Substitutions in an antibody Fv against glutamine-synthetase adenylyltransferase

The target is glutamine-synthetase adenylyltransferase from Actinomycetota, possibly a single domain of it: MAGDPELGERFRELIDPLRYPGTGVPERDLMEIRRIKARIETERLPRGADPTTHTKIGRGGLADVEWTVQLLQLRHGHAVPDLRTTRTRAALAAAAAAGLVEQEDAEVLDAAWVLASRVRAAVMLVRGRAGDSFPGDARELAGVARYLGYGVGHSGELLDDYRRTTRRARHAVERLFYGTE

The starting Fv has a heavy chain (HC) and a light chain (LC), each numbered sequentially: VH: DVQLQESGPSLVKPSQTLSLTCSVTGDSITNGRWSWIRKFPGNRLEYMGYVRDKDSIFYNPSLKSRISITRDTSKNQYYLDLNSVTTEDTATYYCANLLNGYWGQGTLVTVSA VL: DIVLTQSPATLSVTPGNSVSLSCRASQSVQYALHWYQQKSHESPRLLIKAAAIRESGIPSRFSGSGSGTDFTLSINSVETEDFGMYFCQQGANRLPTFGGGTKLEIK

A model of the two together, with the target as the first chain:
């Protein structure tokens, strides 16, 4: 269900744009932001959920991409006005246009955000309620795949594409958010 | 603690191929744009091209018929080959990663008969 | 190709004084304009990225401004270690280009 509520509150404080009014993010705060996100990933993933296919907080999912973009906004928004937007894709494009992110990394992050968003919309349509996971039921999964343009019997292809797309995004998140190779 | 180091000949005869190696330590070349840039006498800098991976390579159109940039990820090295050189190719050659601000110390290559 | 024109070509200054170096692009590069310092026999050193973002380890006396086609590098209270060449570089497309440089020298 919910993770540690004090951890989530501390994270929101550290990523608040008002905290950094024109000086960027100090290294101490950057290190803490990284540590807290890593803890949230492990604590907020529901028990038994597959981290490779959880569309919100799974590896390379919406939260990974959105937090990476938000970190770029926190670090550089004071100097690059086009980063000052609430739209994730627009902020990502602005970062690439300013040379803060290589175009190839921006493309894999954008693709993962779009695909995860499309999967979530398809799940809502098929199941009648929001969900962060692919359906376990074969008929519901087939419905999601059909909505997304996959042929009958090609649900496995959707899952393969999703895992490949989010894996590539996760590699970029590792470099851009965590500073790892 | 990321270091880029150019190596190769300092003298090349006209019409030959100039071949240089960039050795990278402290970071992996498996991601990112790894570039060659040259500085002519008179301080003019020219971007030559990059390799990122097998599907993402770019060459300056002014050099396209003569240039090849390749990599060997097992050695963490990338390479410049510039064919059919003339004395106008005399320059200091740098390997670089522009996004991260990494530059090698440069190697002067003189093209002379 | 996007042409970057730097001015002045040479700037003589007494240490302690402030200077501004200009870089003009032949077409808009938005914020994708970067500044380098190069001293004799050294590799270029990135000072400012994306028009105004100072690199880690660069003294606060260096600052950048501008967008589109007109950009400025400012050095407040020039120190003796600041003398050398300064280049701008645009990254708005796949072919980066460099300005011709401004030589900052002691008056």
């Amino acid at each position: 269900m919910a993770g540690d509520p004090e951890l989530g509150e501390r994270f929101r404080e550290l990523i608040d744009p008002l905290r950094y009014p024109g000086t960027g993010v100090p290294e101490r705060d950057l290190m803490e932001i990284r540590r807290i996100k890593a803890r949230i990933e492990t604590e907020r993933l529901p028990r038994g959920a597959d981290p490779t296919t959880h569309t919100k907080i799974g590896r390379g999912g919406l939260a990974d991409v959105e937090w990476t973009v938000q970190l770029l906004q926190l670090r550089h928004g004071h100097a690059v006005p086009d980063l000052r937007t609430t739209r994730t894709r627009a902020a990502l494009a602005a970062a690439a246009a300013a040379g803060l992110v290589e175009q190839e990394d921006a493309e894999v992050l954008d693709a993962a955000w779009v695909l995860a968003s499309r999967v979530r919309a398809a799940v809502m349509l098929v199941r009648g309620r929001a969900g962060d996971s692919f359906p376990g039921d074969a008929r519901e999964l087939a419905g999601v795949a059909r909505y997304l343009g996959y042929g009958v019997g090609h649900s496995g292809e959707l899952l393969d594409d999703y895992r490949r797309t989010t894996r590539r995004a996760r590699h970029a998140v590792e470099r851009l958010f965590y500073g790892t190779e | 603690d990321v270091q880029l180091q150019e190596s190769g000949p300092s003298l090349v005869k006209p019409s030959q191929t100039l071949s240089l190696t960039c050795s990278v330590t402290g970071d992996s070349i498996t991601n990112g744009r790894w570039s060659w840039i040259r500085k002519f006498p008179g301080n003019r800098l020219e971007y030559m091209g990059y390799v990122r991976d097998k599907d993402s390579i770019f060459y300056n159109p002014s050099l396209k018929s003569r240039i090849s940039i390749t990599r060997d990820t097992s050695k963490n090295q990338y390479y410049l080959d510039l064919n059919s050189v003339t004395t106008e190719d005399t320059a200091t050659y740098y390997c670089a990663n522009l996004l991260n601000g990494y530059w090698g110390q440069g190697t002067l290559v003189t093209v002379s008969a | 190709d996007i042409v970057l024109t730097q001015s002045p070509a040479t700037l003589s200054v007494t240490p302690g004084n402030s200077v501004s170096l200009s870089c003009r692009a032949s077409q808009s590069v938005q914020y994708a304009l970067h500044w380098y310092q190069q001293k004799s026999h050294e590799s270029p050193r990135l000072l400012i990225k994306a028009a105004a973002i100072r690199e880690s380890g660069i003294p606060s006396r260096f600052s950048g401004s501008g967008s589109g086609t007109d950009f400025t590098l400012s050095i407040n209270s020039v120190e003796t270690e600041d003398f050398g060449m300064y280049f701008c570089q645009q990254g708005a497309n796949r072919l980066p280009t460099f300005g011709g440089g401004t030589k900052l020298e002691i008056k």

All structures and binding effects described here come from computation, and none has been measured.

What happens when HC G26Y puts an aromatic ring into CDR-H1?

Prediction: The variant ranks about the same as the starting design, which remains the parent sequence. Neither Gly26 nor Tyr26 keeps up any contact with the target. The position appears to have room for a large side chain but offers it nothing to bind.

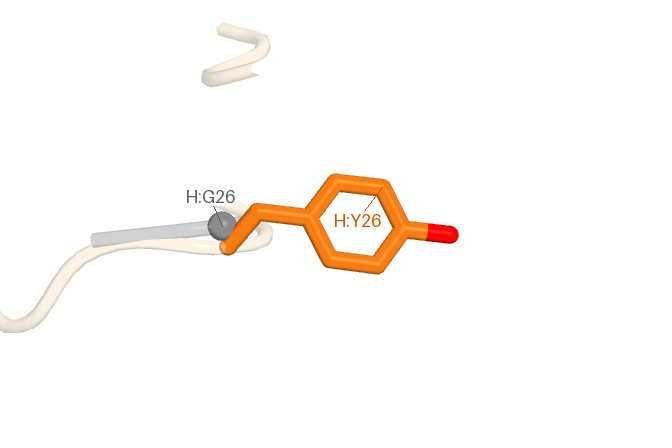
HC G26Y has no target residue near enough to draw, and in these close-ups the old side chain is gray, the new one orange and the target's residues blue. The close-ups each come from a single predicted structure, whose polar contacts are dashed; the text follows the consensus of the predictions, so the two can differ.

How does HC R33K, an exchange of one positive side chain for another in CDR-H1, affect binding?

Prediction: It is predicted to weaken binding greatly, and the parent sequence stays. HC Arg33 forms a salt bridge with target Glu104, rests against target Glu102 and hydrogen-bonds to Glu102 through its own backbone. With lysine, the complex cannot be modelled reliably. Lysine keeps the charge, but it is shorter and lacks the flat guanidinium group that can donate several hydrogen bonds at once, so reach and geometry probably matter here.

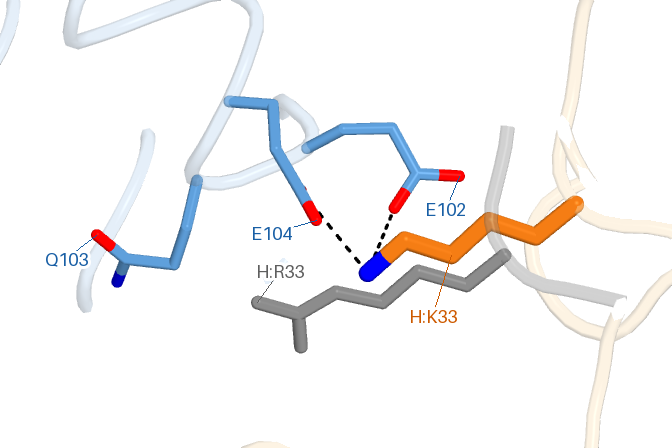
HC R33K is shown with target Glu102, Gln103 and Glu104.

What follows from LC E55M, which replaces an acid in CDR-L2 with a flexible, nonpolar side chain?

Prediction: This variant ranks better and becomes the parent sequence. Neither Glu55 nor Met55 is in sustained contact with the target, but elsewhere HC Leu99 now settles against target Val101. The effect seems indirect. Methionine may adjust the packing around CDR-H3, or losing a negative charge may help near an acidic target surface. The contacts do not decide between these ideas.

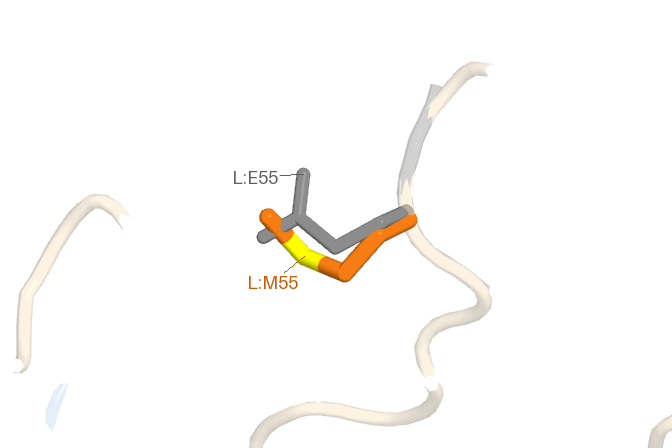
LC E55M is shown with no target residue close enough to include.

What is the effect of HC Y50I, which trades a ring in CDR-H2 for a branched aliphatic side chain?

Prediction: The substitution is predicted to be very damaging and is not kept. HC Tyr50 only grazes target Glu104, yet the isoleucine variant has no dependable placement on the target. So light a contact does not account for the loss. One possibility is that the ring supports neighbouring binder side chains that engage the target's acids.

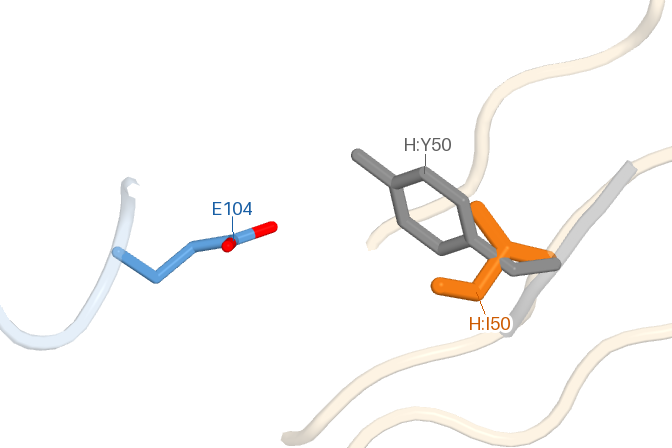
HC Y50I is shown with target Glu104, the variant laid onto the earlier design's pose.

How does the design fare with LC G91P in CDR-L3?

Prediction: It ranks worse, so glycine stays. LC Gly91 brushes target Ala97, whereas Pro91 brushes target Gly99, and neither contact is substantial. Proline restricts the backbone and removes its amide hydrogen, so the cost may come from forcing a flexible part of the loop into a less suitable shape.

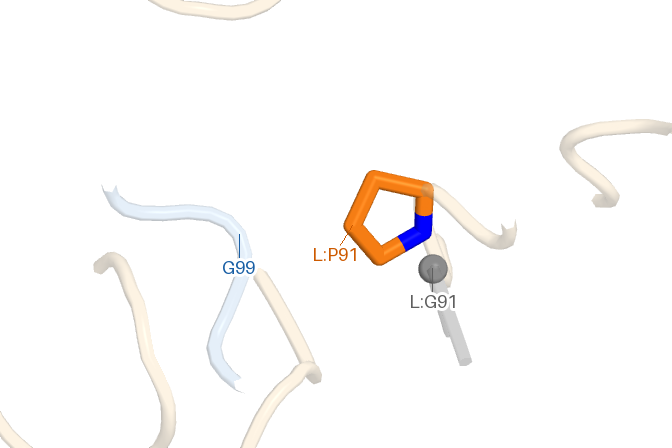
LC G91P is shown with target Gly99.

And what does proline do in CDR-L1, as LC H34P?

Prediction: It is predicted to be tolerated, with no clear change in rank, and is not carried forward. LC His34 lies just within reach of target Ala98, while Pro34 has no lasting target contact. LC Tyr31 picks up contact with Ala98, and HC Leu99 loses its contact with target Val101. These shifts may roughly cancel, and the histidine's own contact appears dispensable.

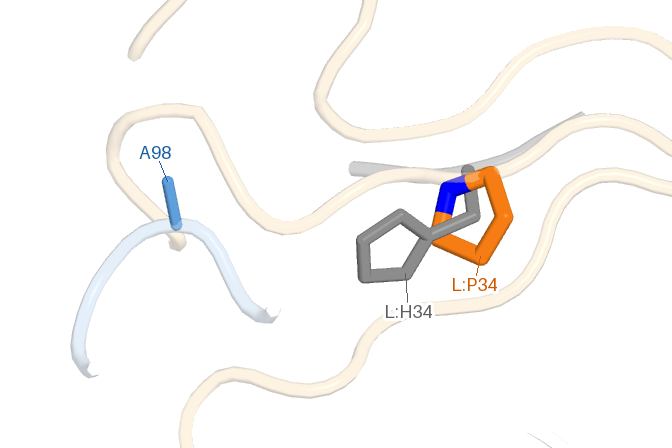
LC H34P is shown with target Ala98.

What happens when LC K49Y places tyrosine at a framework position facing the target?

Prediction: The variant ranks far worse and is set aside. In the parent sequence, LC Lys49 donates a hydrogen bond to the backbone of target Gly99 and lies against target Leu100. With tyrosine, the binding arrangement becomes uncertain. Lysine offers a slender nonpolar stem for the leucine and a charged tip for the backbone carbonyl, a combination that a rigid ring probably cannot reproduce in this space.

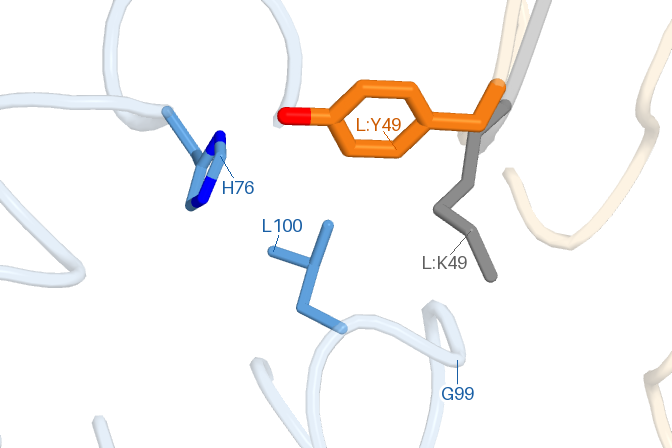
LC K49Y is shown with target His76, Gly99 and Leu100.

How does arginine compare at the same position, in LC K49R?

Prediction: It is predicted to weaken binding, though less than tyrosine, and lysine is retained. LC Arg49 still contacts target Leu100, but the hydrogen bond to the target Gly99 backbone is gone, as is the contact between HC Leu99 and target Val101. Taken together, the two variants suggest that a flexible, positive side chain fits better than a ring, and that lysine's length and compact tip suit the carbonyl best.

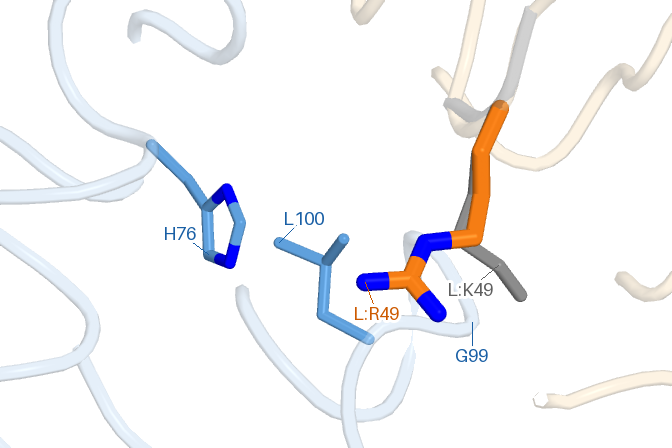
LC K49R is shown with target His76, Gly99 and Leu100.

What comes of HC G32E, which adds an acidic side chain to CDR-H1 near target Glu102?

Prediction: The substitution is predicted to be advantageous, and it joins LC E55M in the parent sequence. HC Glu32, like the glycine before it, makes only glancing contact with Glu102. The neighbouring HC Asn31 gains a hydrogen bond from its backbone to target Arg175, while HC Leu99 loses contact with target Leu100. Two nearby acids would normally repel, so the direct contact does not explain the gain. Replacing glycine may instead steady the loop in a shape that presents the Asn31 backbone to Arg175.

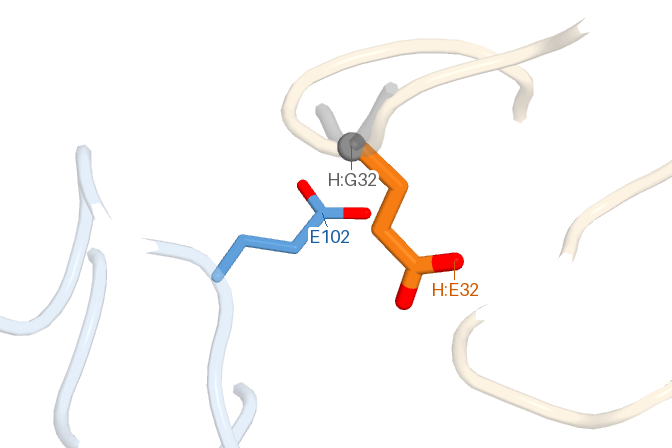
HC G32E is shown with target Glu102.

How does a larger hydrophobic side chain in CDR-H3, HC L99F, change the ranking?

Prediction: The variant ranks worse, and leucine stays. HC Leu99 sits against target Val101 and Glu102. Phe99 keeps those contacts and also reaches target Leu100, but the backbone hydrogen bond from HC Asn31 to target Arg175 is lost. The bulkier ring may shift the heavy chain enough that the added packing fails to pay for what it disturbs.

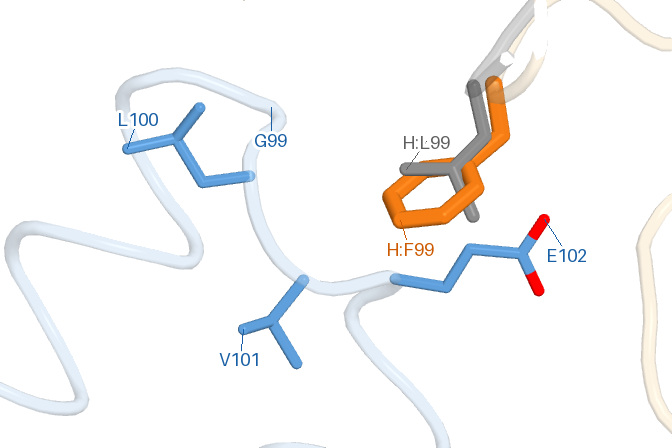
HC L99F is shown with target Gly99, Leu100, Val101 and Glu102.

What does HC N31F do, replacing a small polar side chain in CDR-H1 with a ring?

Prediction: The ranking is essentially unchanged, and the parent sequence keeps asparagine. HC Asn31 and Phe31 both lean on target Arg175, and both hydrogen-bond to it through their backbone. A main-chain bond can survive a change of side chain, which probably explains why such different residues serve about equally well.

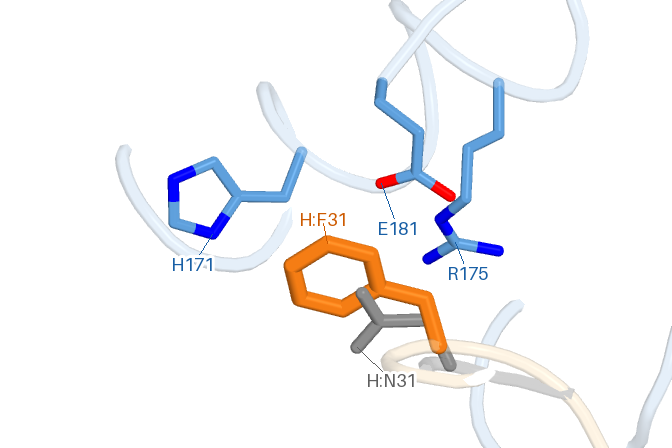
HC N31F is shown with target His171, Arg175 and Glu181.

What is the result of HC R33S, which puts a short, neutral side chain in CDR-H1?

Prediction: This variant ranks far worse and is dropped. No trustworthy complex emerges with serine, which is too short and lacks the charge to replace the salt bridge from HC Arg33 to target Glu104. It could in principle keep the backbone bond to target Glu102, but so could lysine, which also fares badly. Both results point to the arginine side chain itself.

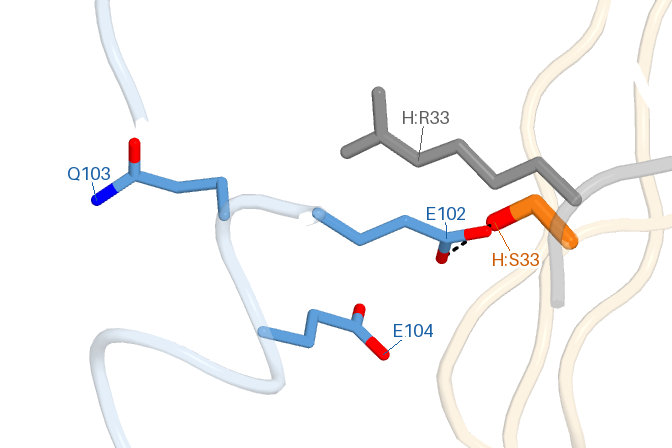
HC R33S is shown with target Glu102, Gln103 and Glu104.

How does lysine perform in CDR-H2, as HC R52K?

Prediction: Binding is predicted to weaken sharply, so the parent sequence stands. HC Arg52 forms salt bridges with target Glu102 and Asp105 and lies against target Glu104, although it is also close to the like charge of target Arg175. The lysine variant cannot be placed on the target with any certainty. Its single ammonium group probably cannot span the carboxylates as a broad guanidinium does.

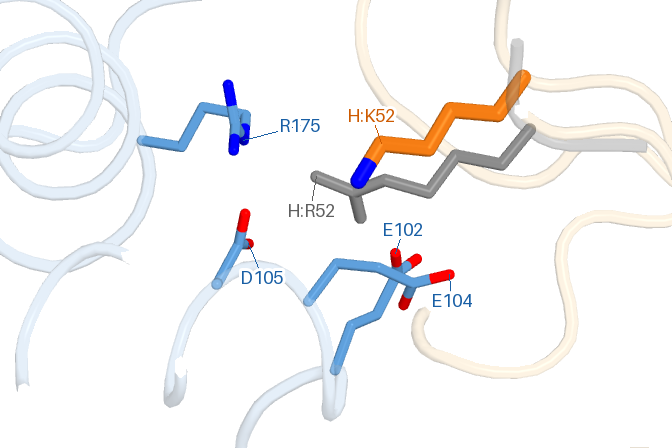
HC R52K is shown with target Glu102, Glu104, Asp105 and Arg175.

What if the charge at that position is removed, with HC R52S?

Prediction: This too is predicted to be very damaging, and arginine stays. The modelled binding arrangement is again unreliable. Serine would relieve any repulsion from target Arg175, but it cannot form the salt bridges to target Glu102 and Asp105. Since neither lysine nor serine stands in for it, HC Arg52 seems to be needed for both its charge and its shape.

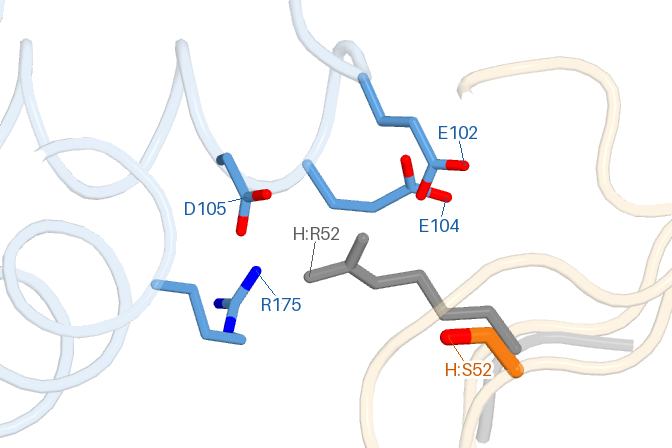
HC R52S is shown with target Glu102, Glu104, Asp105 and Arg175, the variant laid onto the earlier design's pose.

The best design overall carries LC E55M and HC G32E. It ranks far better than the starting design, and its interface is predicted with confidence. Its sequence is: VH: DVQLQESGPSLVKPSQTLSLTCSVTGDSITNERWSWIRKFPGNRLEYMGYVRDKDSIFYNPSLKSRISITRDTSKNQYYLDLNSVTTEDTATYYCANLLNGYWGQGTLVTVSA VL: DIVLTQSPATLSVTPGNSVSLSCRASQSVQYALHWYQQKSHESPRLLIKAAAIRMSGIPSRFSGSGSGTDFTLSINSVETEDFGMYFCQQGANRLPTFGGGTKLEIK

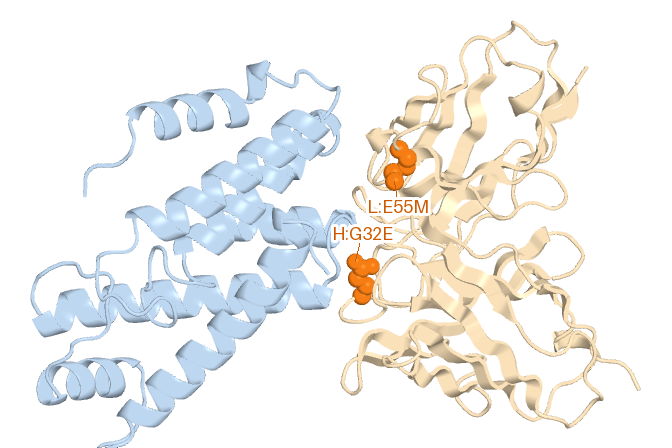
The whole final complex is shown with the target pale blue, the binder pale orange and the side chains that differ from the start as orange spheres.

What, then, does this target want from a binder? The predictions favor arginine at both HC 33 and HC 52, facing the acidic patch of target Glu102, Glu104 and Asp105, where HC Ser56 also hydrogen-bonds to Glu104. They favor lysine at LC 49 for the target Gly99 backbone and Leu100, and leucine over phenylalanine at HC 99 against target Val101 and Glu102. HC 31 meets target Arg175 with either asparagine or phenylalanine. The light chain completes the modelled interface with largely nonpolar contacts, though these positions were not varied: Tyr31 on target Val80, Pro81 and Asp82, Ala32 on Ala98, Ala52 on Ala79, and Ile53 on His76, Ala79 and Leu100.

The predicted gains come from methionine at LC 55 and glutamate at HC 32, both of which appear to act indirectly. The predictions argue against swapping lysine and arginine at the charged anchors, shortening the heavy-chain arginines, placing tyrosine at LC 49 or proline at LC 91, and replacing HC Tyr50 with isoleucine, however small that tyrosine's direct contact looks.